Designing a nanobody against 5-carboxymethyl-2-hydroxymuconate isomerase

A glutamate in a loop, beside alanine-rich helices, marks this site on 5-carboxymethyl-2-hydroxymuconate isomerase from an unclassified Rhizobacter. All structures and binding outcomes here are computational estimates, and none has been measured.

Target sequence: MPVERMMRAVHDAALASELFTVGDVKIRVLVHEHSLVGGINADFVHVFAYVLTGRSEAERKTLSAGIVRGLAALMPAVQAVSCDVREMDRATFSNRRNAGID

Starting nanobody: EVQLQASGGGLVQAGGSLRLSCAASGSDFVIFIMAWYRQSPGKERELVAKSIIERLTYADSVKGRFTISNDAAKNTVDLQMNSLKPEDTAVYYCNALVWNADGIDFSLYDVWGQGTQVTVSS

Folding the sequences together gives this model.
């Protein structure tokens, strides 16, 4: 599947979850040459989604399930599609604004 | 292409109950969000209830009285409306946000059903 469409599917699912402003959604893809699924040469897709703390378990589930539904719709032949949502600690997270640059 | 068909409207006495149902049909789509909106005469269409995957959201005016539920196997979303008030009188619209999965133009888009009239008498 084209990498650009995968990124758009993840982007659109993330925005439709209503958890982010558009500028907060950043996506990149790493493509591996070799992969096994159950001991067989096969493709799989796994998404690591990092969000700041403060969202409920239900909100985080909405994000991961929405991403998986979008990617599965795009790539119906890829059986192994998953998304894991991990929380970043607000107290230790830094960006340009809270580091005093903007 | 996907179509939404809403049903279950009607006339009911204040304090009564109604159940609205919305069924999605068609091919090459995956549902992401299903929702109910309503529009009273002279007012803008407003969100009543929304189901984003498993996350349920309600307008403040209906919390505790209305329950949205979905059945992924049937591609349906229902709105159970209890303790109805005259202020709930409106045309109710079903809405879905769907992935177009036809293999040609992959996109996420809105679909609207026809409205169904709900009238609550005093």
């Amino acid at each position: 599947m084209p990498v650009e469409r995968m990124m758009r599917a993840v982007h659109d699912a993330a925005l439709a979850s209503e958890l982010f402003t558009v500028g907060d959604v950043k996506i990149r893809v790493l493509v591996h040459e070799h992969s096994l699924v159950g001991g067989i040469n096969a493709d799989f897709v796994h998404v690591f989604a990092y969000v700041l703390t403060g969202r409920s378990e239900a909100e985080r589930k909405t994000l991961s399930a929405g991403i998986v539904r979008g990617l599965a719709a795009l790539m119906p032949a890829v059986q192994a599609v998953s998304c894991d949502v991990r929380e970043m600690d607000r107290a230790t997270f830094s960006n340009r604004r809270n580091a005093g640059i903007d | 292409e996907v179509q939404l068909q809403a049903s279950g409207g009607g006339l009911v006495q204040a304090g009564g109950s109604l159940r609205l149902s919305c069924a999605a049909s068609g091919s090459d789509f995956v549902i992401f969000i299903m929702a109910w909106y309503r529009q009273s005469p002279g007012k803008e269409r407003e969100l009543v209830a929304k189901s984003i995957i498993e996350r349920l959201t309600y307008a403040d005016s209906v919390k505790g009285r209305f329950t949205i539920s979905n059945d992924a196997a049937k591609n349906t979303v229902d709105l159970q409306m209890n303790s109805l008030k005259p202020e709930d009188t409106a045309v109710y619209y079903c809405n879905a946000l769907v992935w177009n999965a036809d293999g040609i133009d992959f996109s996420l888009y809105d679909v609207w059903g026809q409205g169904t009239q709900v009238t609550v008498s005093s």

Numbering runs sequentially along each chain, with no antibody scheme. The nanobody's CDR2 meets that glutamate, target E18, while CDR1 and CDR3 lie against the helices. Each step makes substitutions in the parent, the best binder so far, which changes only when outranked.

Step 1. Problem: Binder I53 in CDR2 rests on target A65 and R69. In CDR3, G103 has no steady contact and I104 grazes target R5. How does I53L/G103H/I104V fare? Solution: It ranks about the same. L53 keeps both contacts, H103 brushes R5, and V104 makes a backbone hydrogen bond to it. Leucine seems an adequate stand-in at 53.

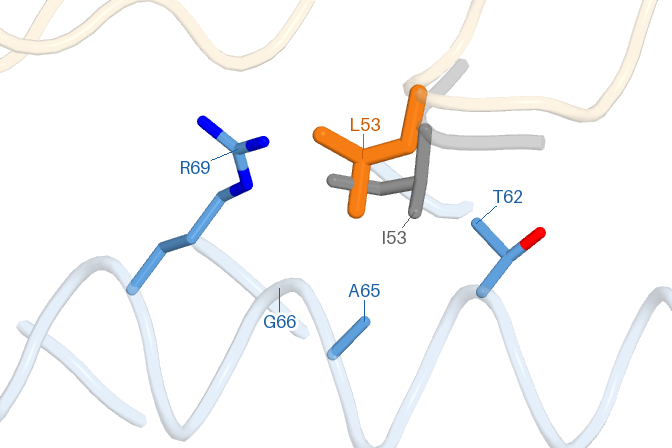
I53L beside target T62, A65, G66 and R69, with the old side chain gray, the new one orange and target residues blue. In every panel, a dashed line is a polar contact in that particular model; the text follows the consensus of the predictions, so the two can differ.

Step 2. Problem: Binder R55 in CDR2 forms a salt bridge with target E18, hydrogen-bonds to the S17 backbone and touches E59. L108 in CDR3 lies against target D12. What does R55K/L108F do? Solution: The variant ranks worse and cannot be placed reliably. Lysine keeps the charge but may miss arginine's multiple hydrogen bonds, or phenylalanine may crowd D12.

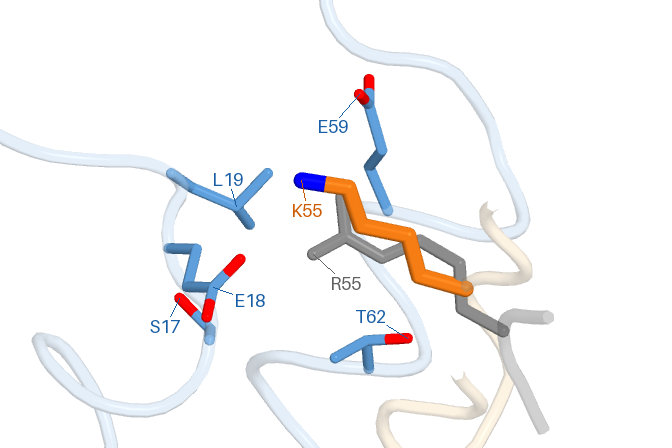
R55K near target S17, E18 and E59.

Step 3. Problem: Binder K50 in CDR2, like R55, forms a salt bridge with target E18. What follows from K50R/R55Y? Solution: It ranks far worse, with no dependable pose. Tyrosine removes a positive charge from beside the glutamate, and the bulkier arginine may fit poorly at 50.

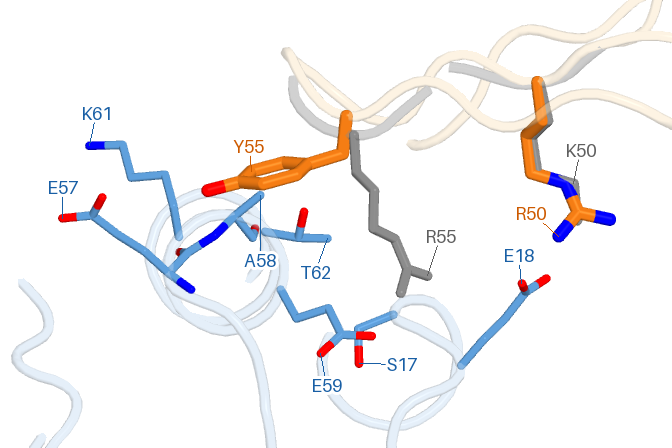
K50R/R55Y laid onto the parent's pose, near target S17, E18 and E59.

Step 4. Problem: Binder W99 in CDR3 covers target A9, A13, G70 and A73, while I53 meets A65 and R69. How does I53Y/W99L compare? Solution: It ranks worse, and its placement is uncertain. Such small target residues leave room for a broad ring that leucine probably cannot replace, though Y53 may share the blame.

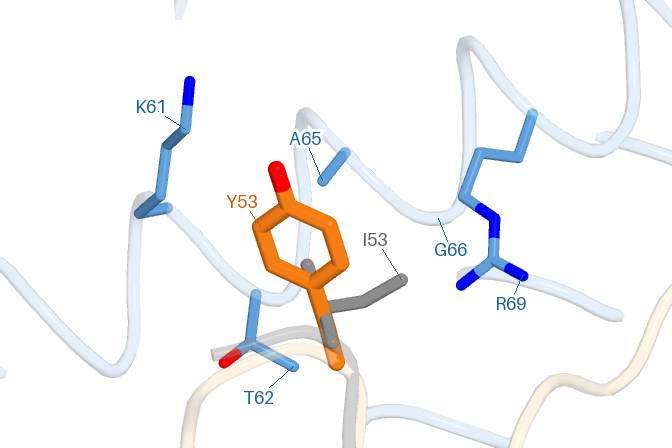
I53Y near target T62, A65 and R69.

Step 5. Problem: Binder G103 lacks a steady partner, and I104 just reaches target R5. What comes of G103D/I104V? Solution: The ranking is essentially unchanged. D103 makes a backbone hydrogen bond to R5 but no salt bridge, and V104 still only grazes it, suggesting that these side chains matter little.

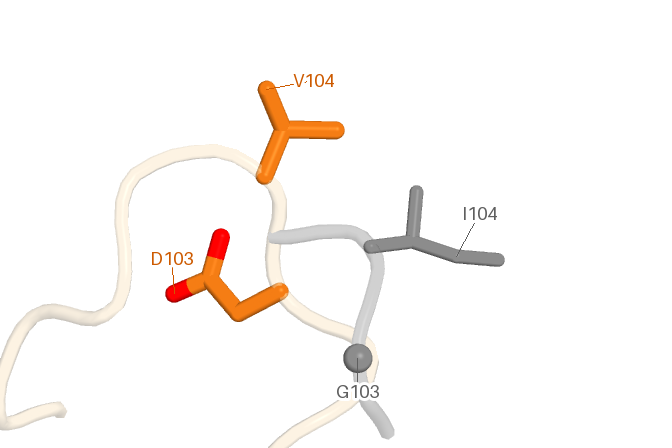
G103D/I104V, with no target residue close enough to draw.

Step 6. Problem: Binder K50 pairs with target E18, and I53 leans on A65 and R69. What about K50H/I53Q? Solution: This variant ranks far worse and has no trustworthy pose. Histidine is shorter than lysine and mostly neutral, while glutamine puts an amide on a nonpolar contact, so either could be costly.

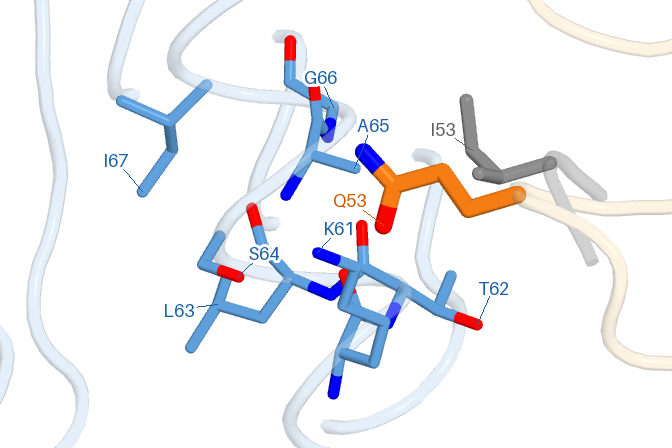
I53Q laid onto the parent's pose, near target T62, A65 and G66.

Step 7. Problem: Binder I31 in CDR1 makes a backbone hydrogen bond to target R69, and I104 skims R5. Where does I31V/I104L land? Solution: It ranks level with the parent. Both contacts persist, as expected if neither depends much on side-chain shape.

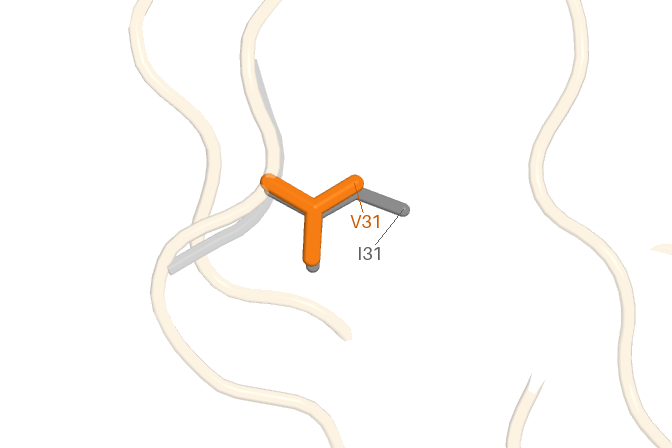
I31V, with no target residue close enough to draw.

Step 8. Problem: Binder T57 in CDR2 has no steady contact, and F106 in CDR3 sits on target A9, A73 and L74. What does T57K/F106Y do? Solution: It ranks far better and becomes the parent. K57 adds a salt bridge to target E18, while Y106 lies against R5, R8 and A9 and hydrogen-bonds to D12. Both put hydrogen-bond donors beside acids, so either could explain the gain.

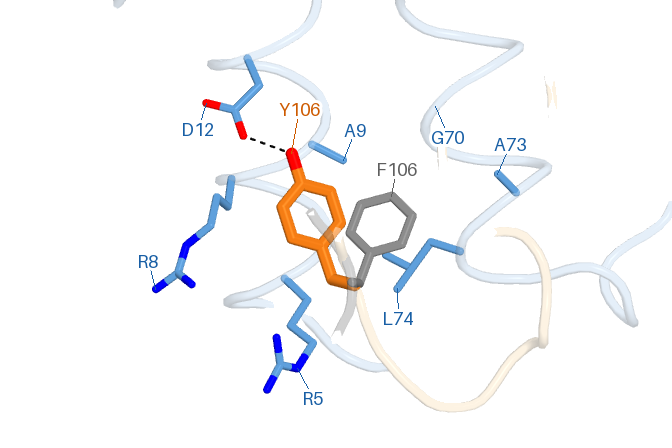
F106Y among target R5, R8, A9 and D12.

Step 9. Problem: Binder F32 in CDR1 covers target A13, A16 and G66, Y106 bonds to D12, and S107 has no steady contact. How does F32Y/Y106F/S107G fare? Solution: The variant ranks better and is carried forward. Y32 keeps the packing and adds a hydrogen bond to the target G66 backbone, a plausible source of the gain. F106 retains R5 and R8, G107 brushes D12, and binder W99 now hydrogen-bonds to D12, so the hydroxyl at 106 appears dispensable.

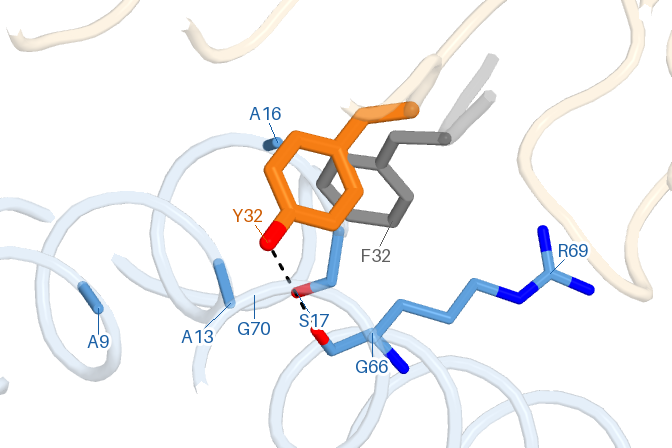
F32Y beside target A13, A16 and G66.

Step 10. Problem: Binder I53 now touches target T62, A65 and R69, and A101 in CDR3 rests on A73. What follows from I53M/A101F? Solution: It ranks worse. M53 trades T62 for G66, F101 leaves A73 and only grazes R5, and binder Y32 switches its hydrogen bond from G66 to A13. The ring may be too large for alanine's place.

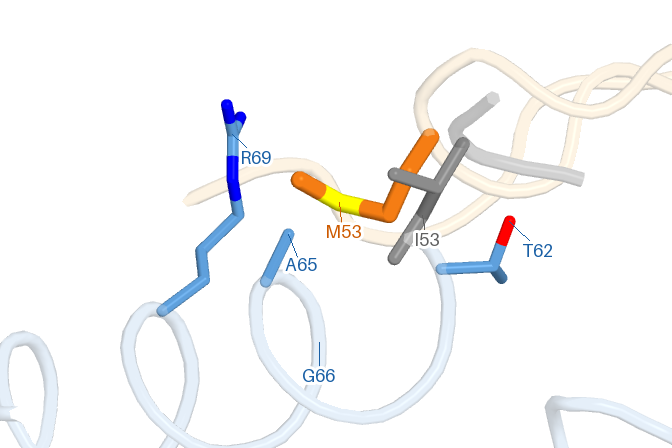
I53M beside target T62, A65, G66 and R69.

Step 11. Problem: Binder I53 lies on the helix bearing target R69, and L108 meets D12. How does I53N/L108D compare? Solution: It ranks far worse, without a credible pose. Aspartate at 108 would face another negative charge, and asparagine probably weakens the nonpolar packing at 53.

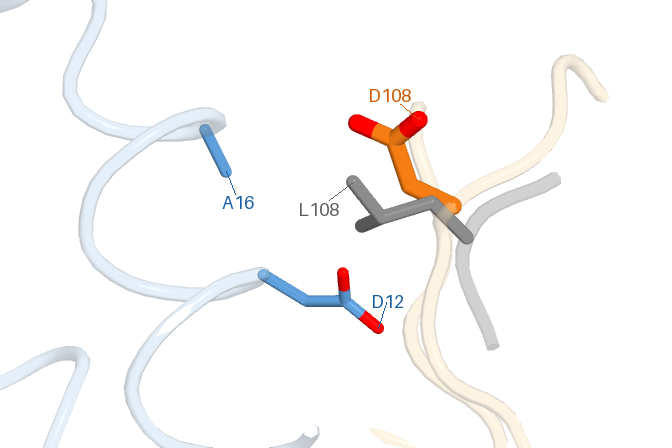
L108D laid onto the parent's pose, near target D12 and A16.

Step 12. Problem: Binder Y32 bonds to target G66, I52 in CDR2 lies against S17 and E18, and G103 brushes R5. What comes of Y32H/I52H/G103W? Solution: The result ranks far worse. H52 gains a hydrogen bond to the target A16 backbone and W103 settles on R5, but H32 loses the G66 bond. That loss, or burying polar histidines, may outweigh the additions.

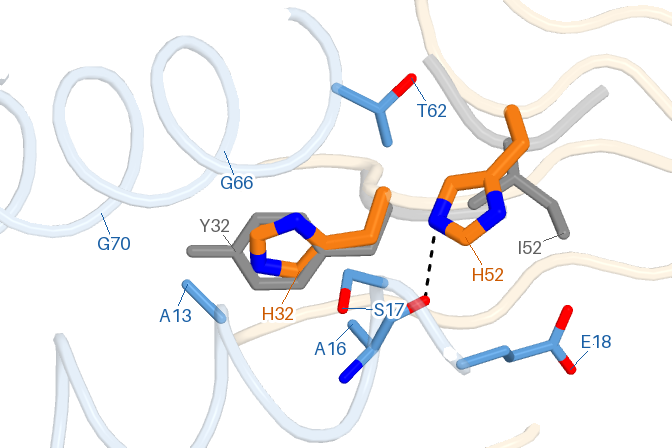
Y32H/I52H near target A13, A16, S17, E18 and G66.

Step 13. Problem: Binder I31 now only skims target R69, while Y32 donates its hydroxyl hydrogen to G66. What does I31T/Y32F do? Solution: It ranks far worse. T31 makes a backbone hydrogen bond to R69, and F32 keeps the ring contacts without the G66 bond. This again points to the hydroxyl, although threonine's effect is not separated.

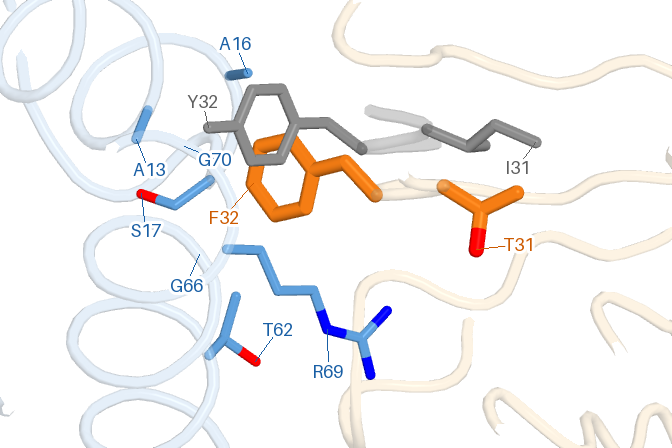
I31T/Y32F near target A13, A16, G66 and R69.

Step 14. Problem: Binder I33 in CDR1 touches target E18, and F106 lies against R5 and R8. Where does I33M/F106I land? Solution: It ranks far worse than the parent. M33 has no steady contact, and I106 keeps R5 but exchanges R8 for L74. A flat ring probably suits the two arginines better than a branched chain.

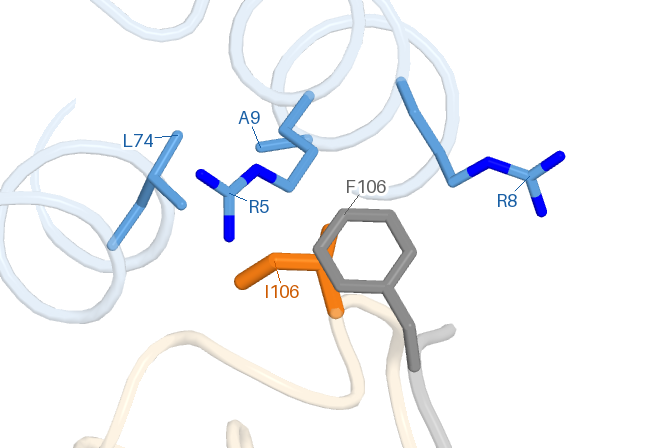
F106I among target R5, R8, A9 and L74.

Step 15. Problem: Binder Y32 bonds to target G66, R55 bonds to S17 and touches A58, E59 and T62, and A101 meets A73. What about Y32F/R55Y/A101S? Solution: This combination ranks far worse. S101 stays on A73, but Y55 keeps only E59, and the hydrogen bonds to G66 and S17 vanish, as does binder W99's to D12. Together these losses probably account for the drop.

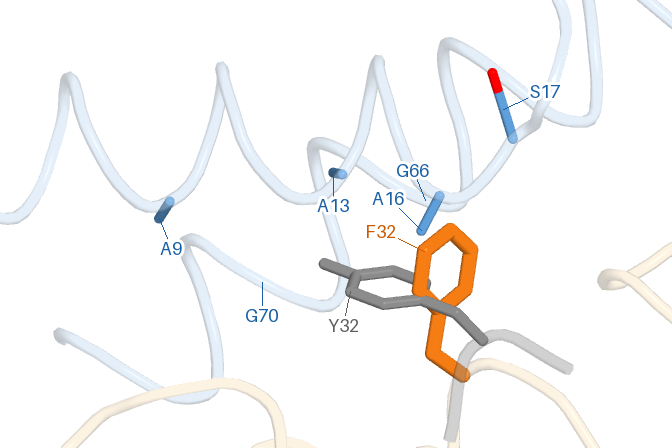
Y32F beside target A13, A16 and G66.

Step 16. Problem: Binder I31 grazes target R69, while W99 covers A9, D12 and G70 and hydrogen-bonds to D12. How does I31V/W99L fare? Solution: It ranks worse. V31 behaves like isoleucine, whereas L99 keeps only A9 and G70, and binder Y32 loses its G66 bond. Since I31V seemed harmless in step 7, the missing indole is the likelier cause.

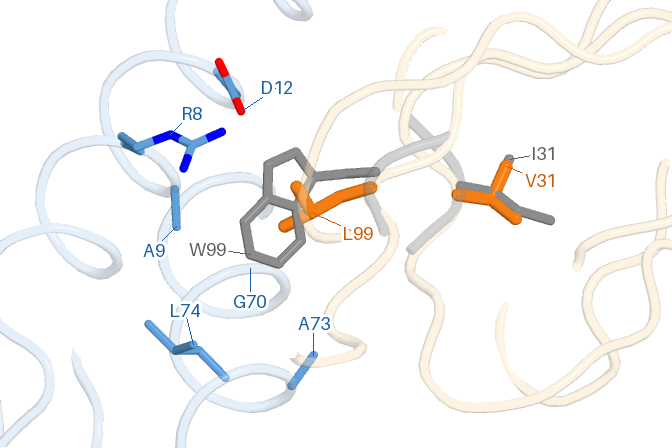
I31V/W99L, with target A9, D12 and G70 drawn.

Step 17. Problem: Binder I31 brushes target R69, and Y109 in CDR3 has no steady contact. What follows from I31V/Y109R? Solution: It ranks better and becomes the parent. V31 still just reaches R69 and R109 finds no steady partner, so the contacts do not explain the gain.

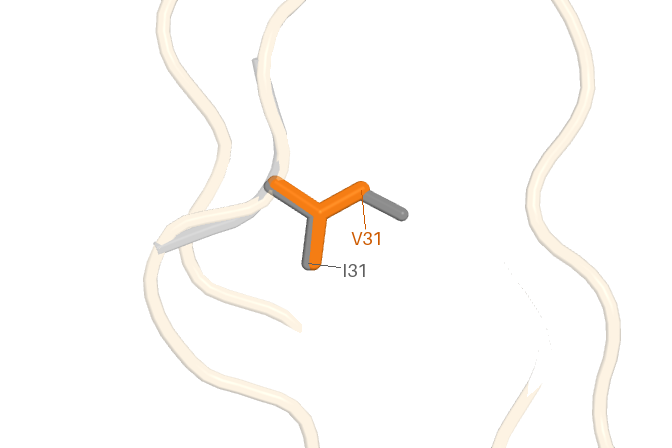
I31V, with no target residue close enough to draw.

Step 18. Problem: Binder I53 touches target T62 and R69, and D102 in CDR3 forms a salt bridge with R5. What does I53F/D102T do? Solution: The ranking barely moves, and the parent stays. F53 also reaches A65 and G66, while T102 only grazes R5. Wider packing may offset the lost bridge, or neither may matter much.

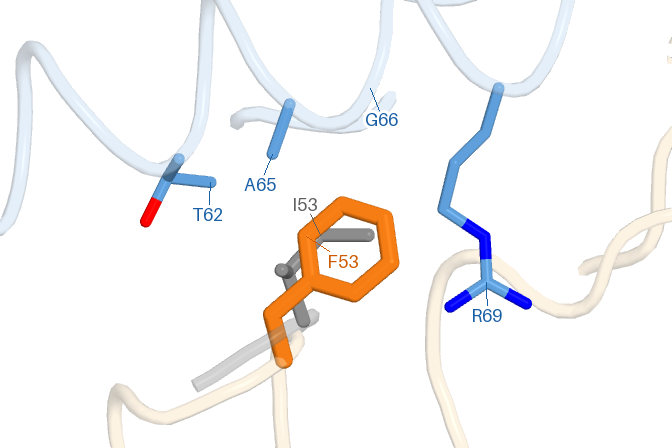
I53F beside target T62, A65, G66 and R69.

The best design is the one from step 17. It carries I31V/F32Y/T57K/S107G/Y109R, ranks far better than the start and has a confidently predicted interface.

Final nanobody: EVQLQASGGGLVQAGGSLRLSCAASGSDFVVYIMAWYRQSPGKERELVAKSIIERLKYADSVKGRFTISNDAAKNTVDLQMNSLKPEDTAVYYCNALVWNADGIDFGLRDVWGQGTQVTVSS

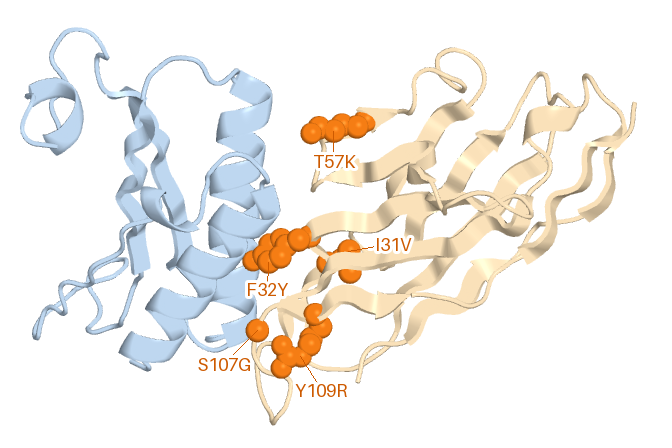
The final complex, with the target pale blue, the binder pale orange and side chains that differ from the start as orange spheres.

Although no substitution was tested alone, the predictions favor lysines at binder 50 and 57 around target E18, with R55 bonding to S17 and isoleucines at 33 and 52 alongside. On the helices they favor aromatics: Y32 with its hydroxyl on the target G66 backbone, W99 spanning A9 and G70 while bonding to D12, and phenylalanine or tyrosine at 106 against R5 and R8. Binder 53 suits isoleucine, leucine or phenylalanine, 101 alanine and 108 leucine, while 104 accepts several aliphatic side chains. The predictions argue against replacing K50 or R55, removing the Y32 hydroxyl or the rings at 99 and 106, putting an amide at 53, or facing target D12 with an acid.